A glutamate near the C-terminus, just after a cysteine, stands out in a site rich in alanines. It belongs to the target, the ferric uptake regulation protein from Hyphomicrobiales, and the binder is a 113-residue nanobody.

Target sequence: MSMPGTERRADPARPQRGRNRQLVLDALRGAGRPLGAYELLRQLRSEGLRSPLQVYRALDRLIEEGSVHKIESVSAYAVCTGAECGSGGPVVFAICTRCGQAAEARDPGLGQLLGRLARRQGFRLEASTVELSGLCEACAQG

Starting nanobody: QVQLQESGGGLVQPGGSLRLSCAASGTTSGISFAGWYRQAPGKERELVASIFSAGGTKYAESVEGRFTISRDNVKNTLYLQMNSLKPEDTAMYYCRDLWSGSWGQGTQVTVSS

The predicted pose of the binder on its target:
């Protein structure tokens, strides 16, 4: 009757690309802290994200859109939480090394300073990020 | 400079509830990294609850399970829902923008019969 393994191939990831993007974004929002790619994969396996490649593709799209930031010092990703998401100004992350929570802020004065420094070097600044590592008040207090 | 205004304090019986609000202004970043503190008479100001940019929260052990910090990024407002209030929760309550370090003026919460 039917031949084994003859499922006609629609690219199963293609109609899911917008879905996978939204699943990753929702997981980051729901976590309330930065998540690594493997944490995302583990959380979203039941939703059909089965490979790291699917997670990284979704993250790349979200970063390109300005909806998500990569935090390089901890190899994790956080939703952009300001009214100015995607506007391109510098973002400052304060990351607690004990609990993994992150605080995000923007400072126009810092952006102006970084812009002036780049122009003196002949560098056209397209993005900047500042990462601060330390302890949040809750983790620093006994 | 961030300006913060607390409201919602008052007199309540033990076991009751109150919801504190903290309206923020003067910020382009919003109130995204913030906390509630309290100071009882004769005591040092203590951190009660904090909220981080992505929404994660932390609580003092004395209020965990009874208090909930939250925020509304559209209204730029921080909240503290206080349930199962006890006389030892009596204090002046302050909100703080943890990024700038700015304090509100405080709102009094009194729990007594």
């Amino acid at each position: 009757m039917s031949m084994p393994g003859t499922e006609r191939r629609a690219d199963p990831a293609r109609p899911q690309r917008g879905r996978n993007r939204q699943l990753v974004l929702d997981a980051l929002r729901g976590a309330g802290r930065p998540l690594g790619a493997y944490e995302l994969l583990r959380q979203l396996r039941s939703e059909g994200l089965r490979s790291p490649l699917q997670v990284y593709r979704a993250l790349d799209r979200l970063i390109e859109e300005g909806s998500v930031h990569k935090i390089e010092s901890v190899s994790a990703y956080a939703v952009c939480t300001g009214a100015e998401c995607g506007s391109g100004g510098p973002v400052v992350f304060a990351i607690c090394t004990r609990c993994g929570q992150a605080a995000e802020a923007r400072d126009p004065g810092l952006g102006q300073l970084l812009g002036r420094l780049a122009r003196r070097q002949g560098f056209r600044l397209e993005a900047s990020t500042v990462e601060l590592s330390g302890l949040c008040e809750a983790c620093a207090q006994g | 400079q961030v300006q913060l205004q607390e409201s919602g304090g008052g007199l309540v019986q033990p076991g009751g509830s109150l919801r504190l609000s903290c309206a923020a202004s003067g910020t382009t970043s919003g109130i995204s990294f913030a906390g509630w503190y309290r100071q009882a008479p004769g005591k040092e100001r203590e951190l009660v609850a904090s909220i981080f940019s992505a929404g994660g929260t932390k609580y003092a052990e004395s209020v965990e399970g009874r208090f909930t910090i939250s925020r509304d990024n559209v209204k730029n407002t921080l909240y503290l829902q206080m349930n199962s209030l006890k006389p030892e929760d009596t204090a002046m309550y302050y909100c703080r923008d943890l990024w700038s370090g700015s304090w509100g003026q405080g709102t009094q919460v009194t729990v007594s019969s």

Every structure and outcome here is computed, and none comes from an assay. Numbering runs sequentially along each chain, with no antibody scheme. Mutations are always in the binder, and each mutant is built from and compared with the current lead, initially the starting nanobody.

Q: How would you characterise the binding outcome of Trp99Met?

A: Impaired binding is predicted. In CDR3, Trp99 rests against target Ala103 and Ala105. The mutant cannot be placed reliably, but a flexible methionine plausibly covers these small side chains less well than a broad indole. Trp99 stays.

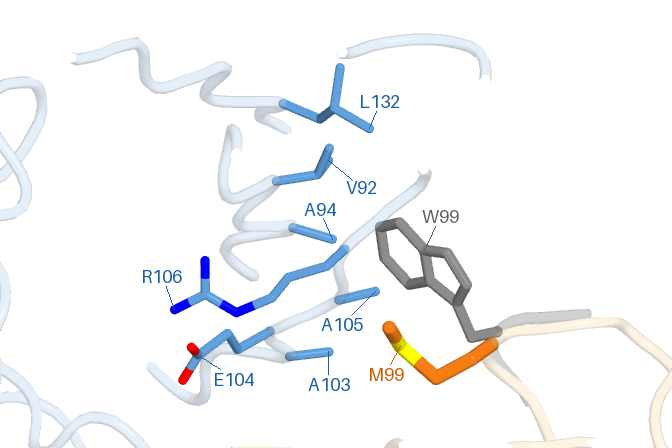
Trp99Met laid onto the earlier pose, with the old side chain gray, the new one orange and target residues, including Ala103 and Ala105, blue. Throughout, dashed lines are the polar contacts of just the one model drawn; the description keeps to bonds found in a majority of the models.

Q: Would the Gly55Phe, Trp99Tyr mutant outcompete the current lead for the target?

A: No, it is predicted to lose heavily, and it is dropped. Gly55 in CDR2 only grazes target Gly32, while Trp99 covers the target's alanines. No dependable pose emerges, so the cost could lie in the added bulk, the smaller ring or both.

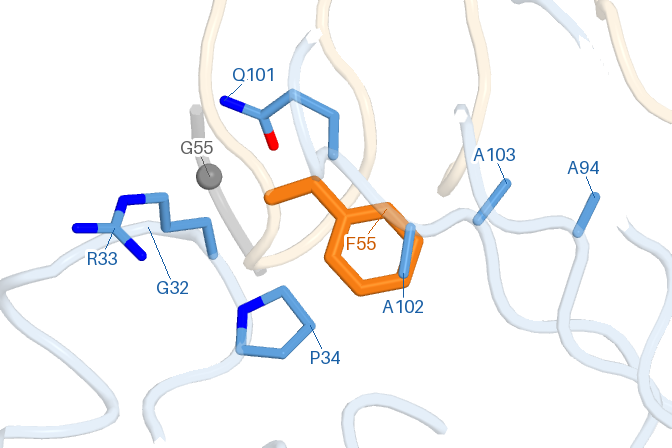
Gly55Phe laid onto the earlier pose, near target Gly32, Arg33 and Gln101.

Q: What change in predicted affinity results from Lys58Asp?

A: Predicted affinity falls steeply, so Lys58 stays. This CDR2 lysine lies against target Cys99 and Ala138. The mutant's position is uncertain, but aspartate probably lacks the reach and may be repelled by target Glu137.

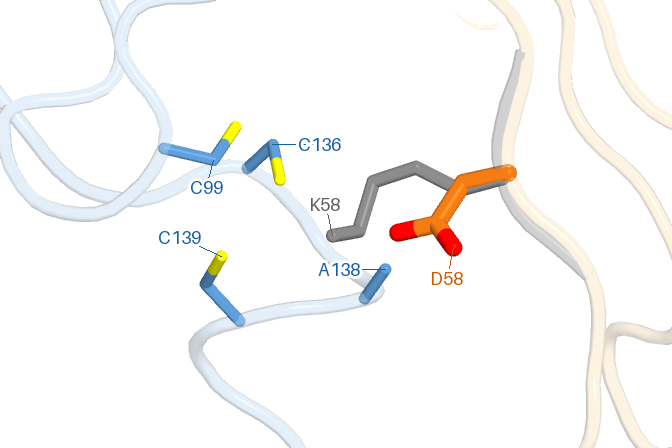
Lys58Asp laid onto the earlier pose, near target Cys99, Cys136 and Ala138.

Q: How is binding affected by Phe52Val with Arg96Gln?

A: Very negatively, in the prediction, and neither is kept. Phe52 in CDR2 sits against target Gln101, Ala102 and Cys136, whereas Arg96 in CDR3 has no consistent contact at this stage. Losing the ring is a plausible cause, but the mutant has no reliable pose and the lost charge could also matter.

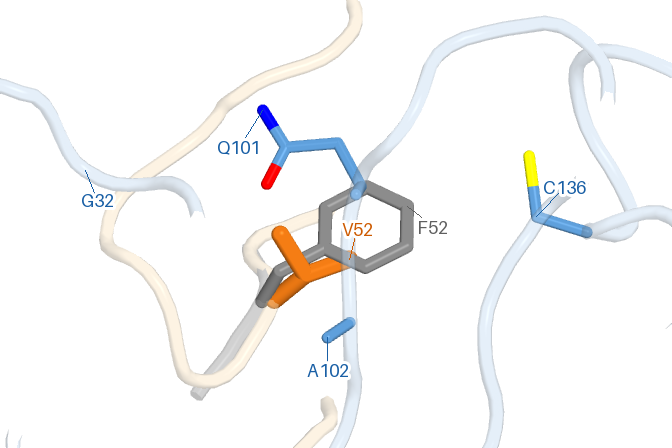
Phe52Val laid onto the earlier pose, near target Gln101, Ala102 and Cys136.

Q: If Ser29Tyr and Ala54Trp were made, would you call the result a stronger or weaker binder?

A: Neither; predicted binding is comparable, and the current lead stands. Position 29 in CDR1, previously without a steady partner, reaches target Ala105. In CDR2, Ala54 touches only target Gly32, while Trp54 also spreads over Pro34, Ala78, Thr81, Phe93 and Ala102 to Glu104, and hydrogen bonds to the Val79 backbone. The contacts do not explain why this brings no gain.

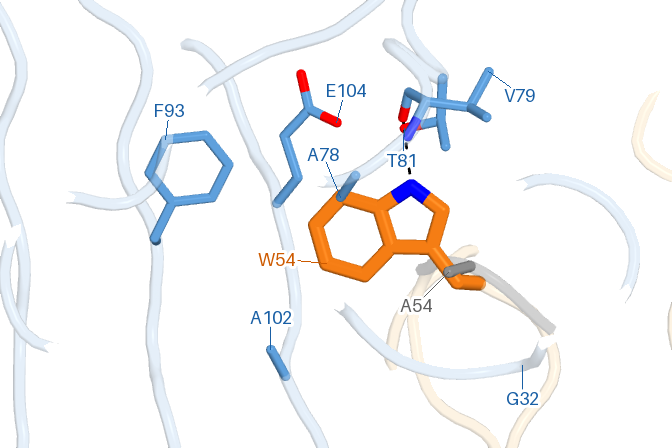
Ala54Trp among target Gly32, Ala78, Val79, Thr81 and Phe93.

Q: How would you characterise the binding outcome of Ser53Phe with Ala54Tyr?

A: Severely impaired binding is predicted, and the pair is discarded. Ser53 in CDR2 pairs backbone to backbone with target Ala102 and hydrogen bonds to the Glu104 backbone, while Ala54 meets target Gly32. Phenylalanine may not fit so close to the strand, though a double mutant with no trustworthy pose cannot settle that.

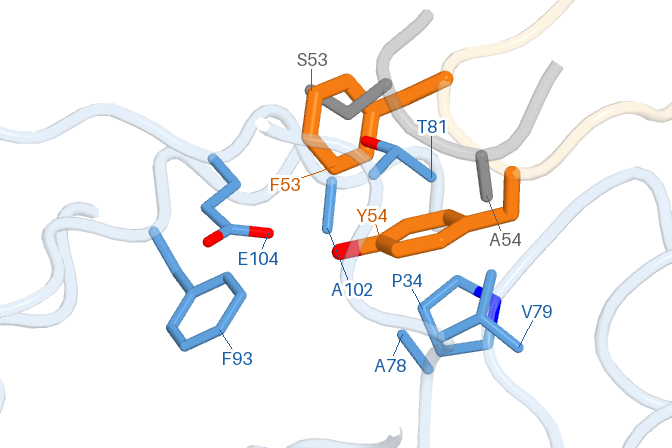
Ser53Phe and Ala54Tyr with target Pro34, Thr81, Ala102 and Glu104.

Q: Would the Phe33Trp, Leu98Phe mutant outcompete the current lead?

A: Yes, it is predicted to, and it becomes the current lead. In CDR1, Phe33 touches only target Ala103; Trp33 adds target Ala94, Cys136 and Glu137, with a hydrogen bond to the glutamate. In CDR3, Phe98 also reaches Glu137, where Leu98 had no steady contact. Binder Tyr37 stops packing against that glutamate, and binder Ser53 gains a backbone hydrogen bond to target Thr81. An indole offers more surface than a phenyl ring, plus a donor, but either mutation could supply the gain.

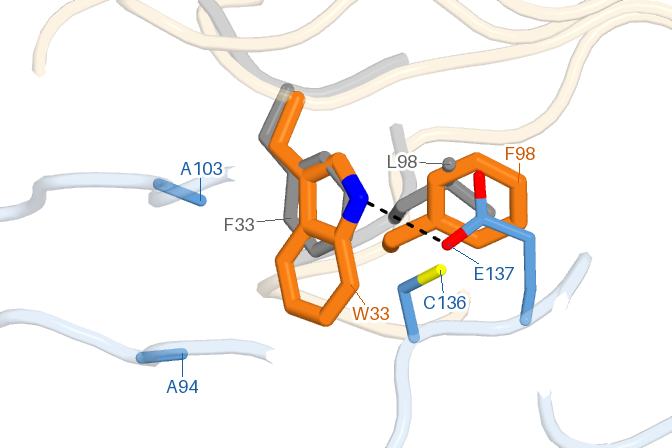
Phe33Trp and Leu98Phe with target Ala94, Ala103, Cys136 and Glu137.

Q: What change in predicted affinity results from Ser53Gly with Phe98Tyr?

A: Predicted affinity falls, and neither is kept. Gly53 loses serine's hydrogen bonds to target Thr81, Ala102 and Glu104, and Tyr98 only brushes target Glu137. Glycine may loosen the loop, and the added hydroxyl may displace the ring; their effects cannot be separated.

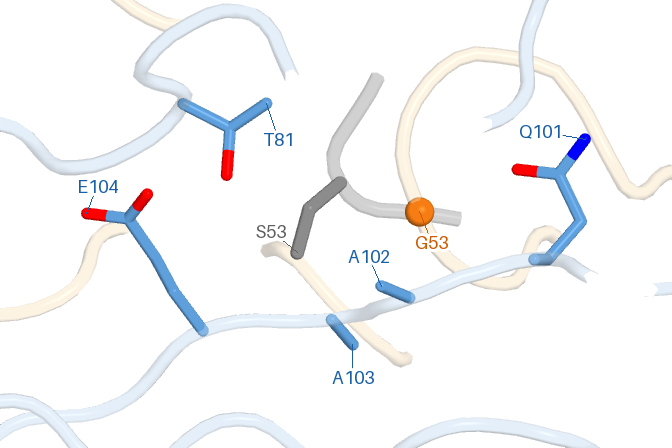
Ser53Gly beside target Thr81 and Gln101 to Glu104.

Q: How is binding affected by Thr28His with Ala54Met?

A: Positively, by prediction, and both are carried forward. Met54 keeps alanine's contact with target Gly32 and adds Arg33, Pro34, Ala78 and Ala102. Position 28 in CDR1 has no steady contact before or after. Filling this largely nonpolar patch is the likelier cause, though it is not isolated. The gain comes despite lost hydrogen bonds from binder Ser32 and Ser53 to target Glu104 and Thr81, respectively.

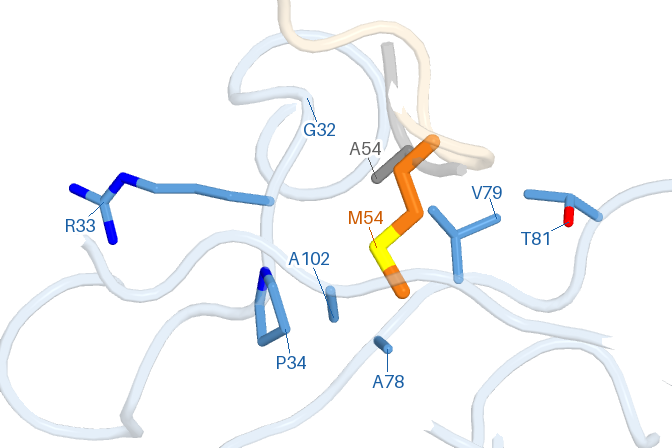
Ala54Met among target Gly32, Arg33, Pro34, Ala78 and Ala102.

Q: If Phe52His and Lys58Trp were made, would the result be a stronger or weaker binder?

A: Much weaker, as modelled, and the mutant is set aside. A smaller, polar ring replaces the one against target Gln101, Ala102 and Cys136, and a bulky neutral group replaces the lysine against target Ala138. Either could disturb the fit, and no reliable pose shows which.

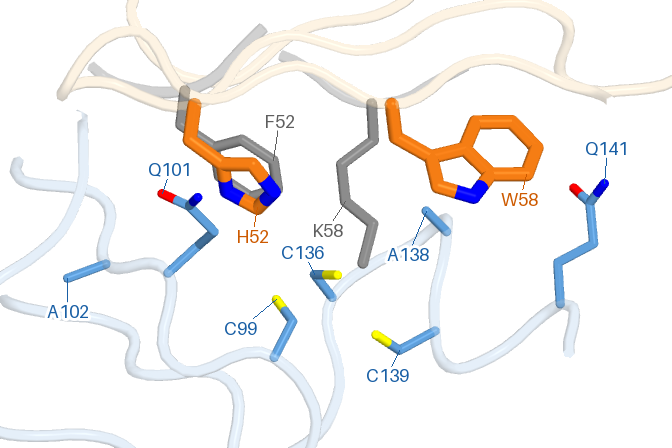
Phe52His and Lys58Trp with target Cys99, Gln101, Cys136 and Ala138.

Q: How would you characterise the binding outcome of Gly56Arg with Phe98Tyr?

A: Predicted binding is greatly impaired, so the current lead stays. Gly56 in CDR2 shares a backbone hydrogen bond with target Gly32, and Phe98 leans on target Glu137. Arginine may crowd that close backbone approach, but the mutant's placement is unresolved and tyrosine may contribute.

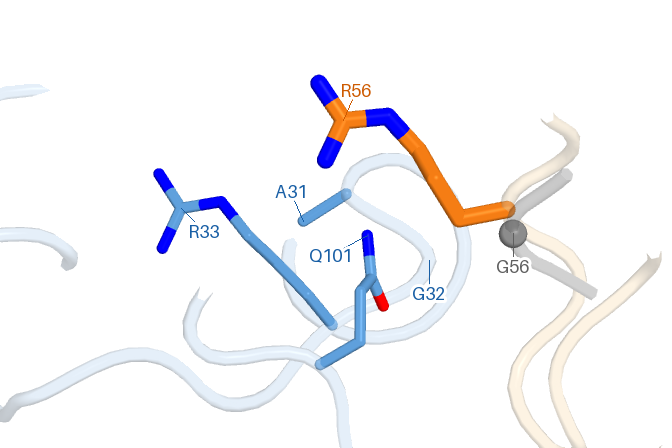
Gly56Arg near target Ala31, Gly32, Arg33 and Gln101.

Q: Would the Phe52Leu, Gly55Arg mutant outcompete the current lead?

A: No, it is expected to lose by a wide margin, and it is dropped. Leucine offers no flat face to target Gln101, Ala102 and Cys136, and arginine adds bulk and charge where glycine skimmed target Gly32. Without a dependable pose, both explanations remain possible.

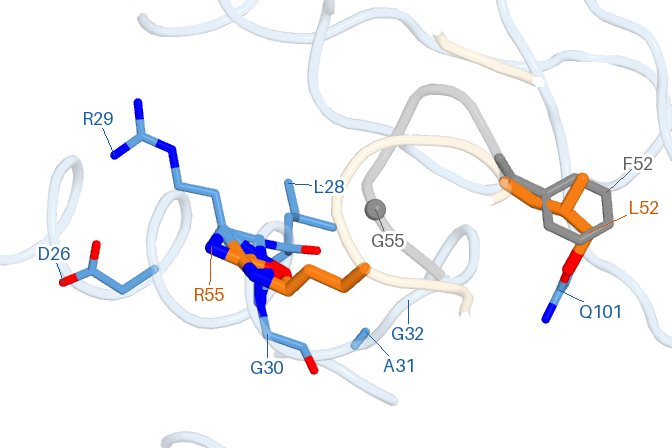
Phe52Leu and Gly55Arg with target Asp26, Arg29, Gly32 and Gln101.

Q: What change in predicted affinity results from Ser50Gln with Phe98Tyr?

A: Predicted affinity falls, and neither is kept. Ser50 in CDR2 has no steady contact, and Gln50 merely grazes target Cys136 to Ala138. Tyr98 largely loses phenylalanine's packing against target Glu137, and binder Trp99 leaves target Val92. These losses may outweigh gains elsewhere, such as binder Met54 reaching target Phe93.

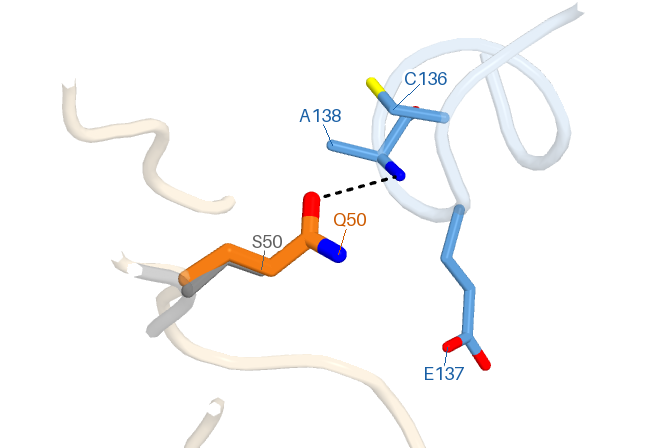
Ser50Gln beside target Cys136, Glu137 and Ala138.

Q: How is binding affected by Met54Tyr?

A: Positively, in the prediction, making this the current lead. Tyr54 retains target Gly32, Pro34, Ala78 and Ala102, gives up Arg33, and adds Thr81 and Glu104, hydrogen bonding to the latter. A ring tipped with a hydroxyl seems to suit a nonpolar patch with an acidic rim. Binder Ser29 also gains contact with target Ala105 and a hydrogen bond to the Arg106 backbone, while binder Ser53 pairs with the target's Ala102 backbone.

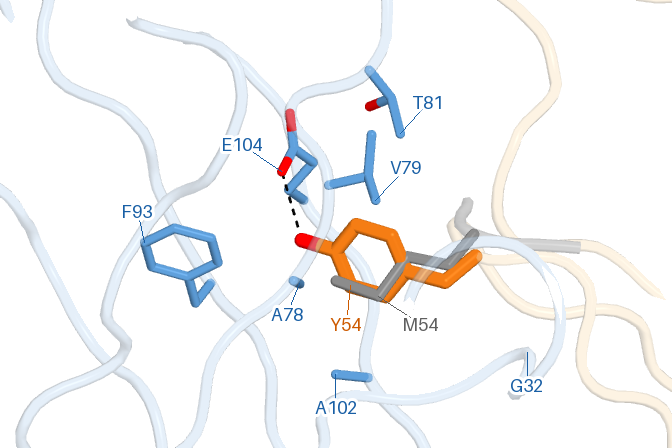
Met54Tyr among target Gly32, Ala78, Thr81, Ala102 and Glu104.

Q: If Gly56Gln and Phe98Leu were made, would the result be a stronger or weaker binder?

A: Far weaker, by prediction, and the pair is discarded. Gln56 keeps the backbone bond to target Gly32 and adds packing and a hydrogen bond with target Gln101, but Leu98 scarcely reaches target Glu137. The lost ring, or strain from replacing glycine, may outweigh the new contacts.

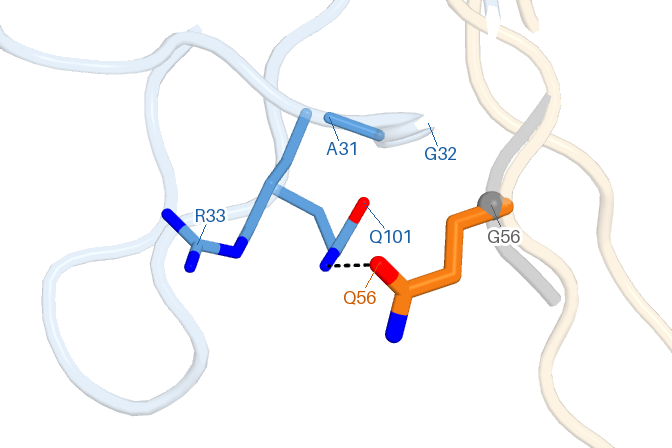
Gly56Gln near target Gly32, Arg33 and Gln101.

Q: How would you characterise the binding outcome of Phe52Ile with Ser53Ala?

A: Sharply impaired binding is predicted, and neither is kept. The mutant, which cannot be placed with confidence, lacks both the ring against target Gln101, Ala102 and Cys136 and the hydroxyl that can bond to the target's Glu104 backbone. Nonpolar character alone seems insufficient for this pair.

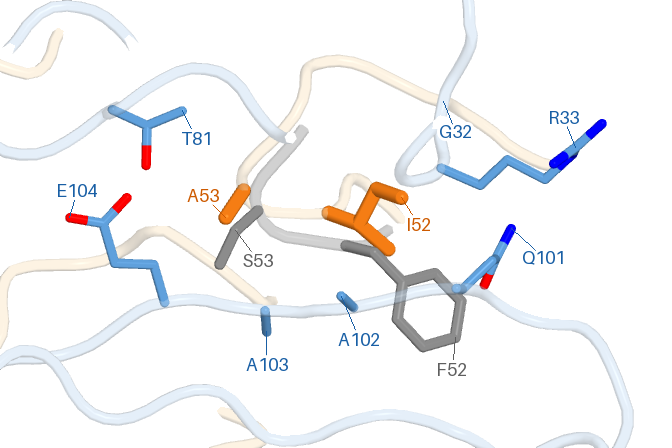
Phe52Ile and Ser53Ala beside target Gln101 to Glu104.

Q: Would the Gly55Thr mutant outcompete the current lead?

A: No, it is predicted to lose badly, so Gly55 stays. Glycine only skims target Gly32, whereas threonine hydrogen bonds to target Gln101, but the nanobody shifts. Despite some new contacts, binder Trp33 leaves target Ala94 and Ala103, and binder Leu47 leaves target Glu137. Glycine probably permits a loop shape that seats the rest of the interface.

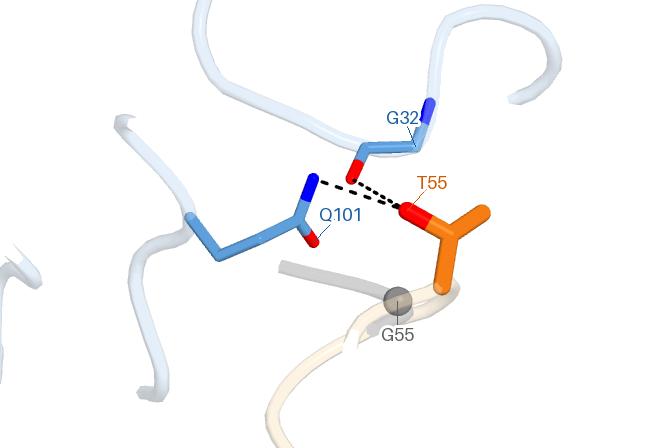
Gly55Thr near target Gly32 and Gln101, with the old binder laid onto the new pose.

Q: What change in predicted affinity results from Ser29Met?

A: Predicted affinity holds steady, and Ser29 remains. Met29 still touches target Ala105 but loses the hydrogen bond to the Arg106 backbone, suggesting that this bond is worth little or is offset by nonpolar contact.

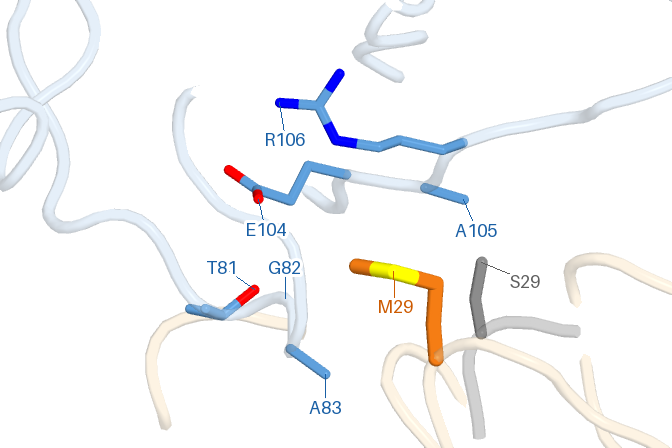
Ser29Met near target Glu104, Ala105 and Arg106.

The best design overall carries Thr28His, Phe33Trp, Ala54Tyr and Leu98Phe. It is predicted to bind far better than the starting nanobody, with a confidently modelled interface.

Final sequence: QVQLQESGGGLVQPGGSLRLSCAASGTHSGISWAGWYRQAPGKERELVASIFSYGGTKYAESVEGRFTISRDNVKNTLYLQMNSLKPEDTAMYYCRDFWSGSWGQGTQVTVSS

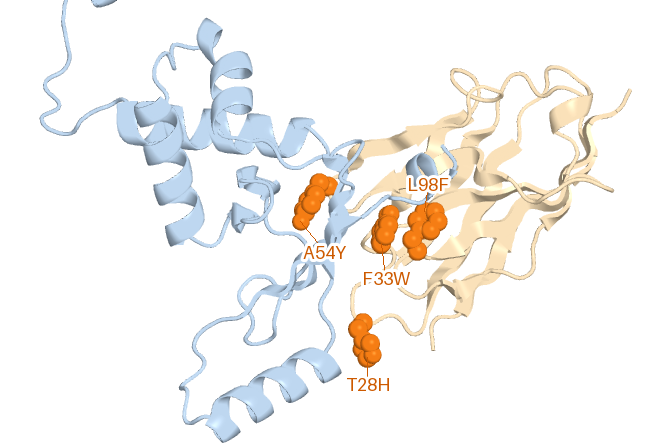
The whole final complex, with the target pale blue, the binder pale orange and side chains that differ from the start as orange spheres.

The predictions favor a binder that lays aromatic rings over the target's small side chains. Binder Trp33 and Trp99 cover target Ala94 and Ala103, with Trp99 extending to Val92 and Ala105, while binder Phe52 meets target Gln101, Ala102 and Cys136. At binder position 54, tyrosine is preferred to methionine, combining packing with a hydrogen bond to target Glu104. Target Glu137 ends up surrounded by the binder: a hydrogen bond from Tyr37, a salt bridge from Arg96, and packing from Leu47 and Phe98. Binder His28 touches target Pro108 in the final model, though its value is untested alone, and position 29 appears tolerant.

They also favor keeping serine at binder position 53 for its bonds to the target strand, glycines at 55 and 56, and lysine at 58. The clearest things to avoid are methionine at 99, aspartate at 58 and threonine at 55, each of which lowers predicted affinity on its own. Every mutant replacing Phe52, Ser53, Gly56 or Phe98 also fares worse, though always with a second mutation present. Extra contacts alone are no guarantee: the predictions favor those that leave the aromatic packing and the fit of CDR2 intact.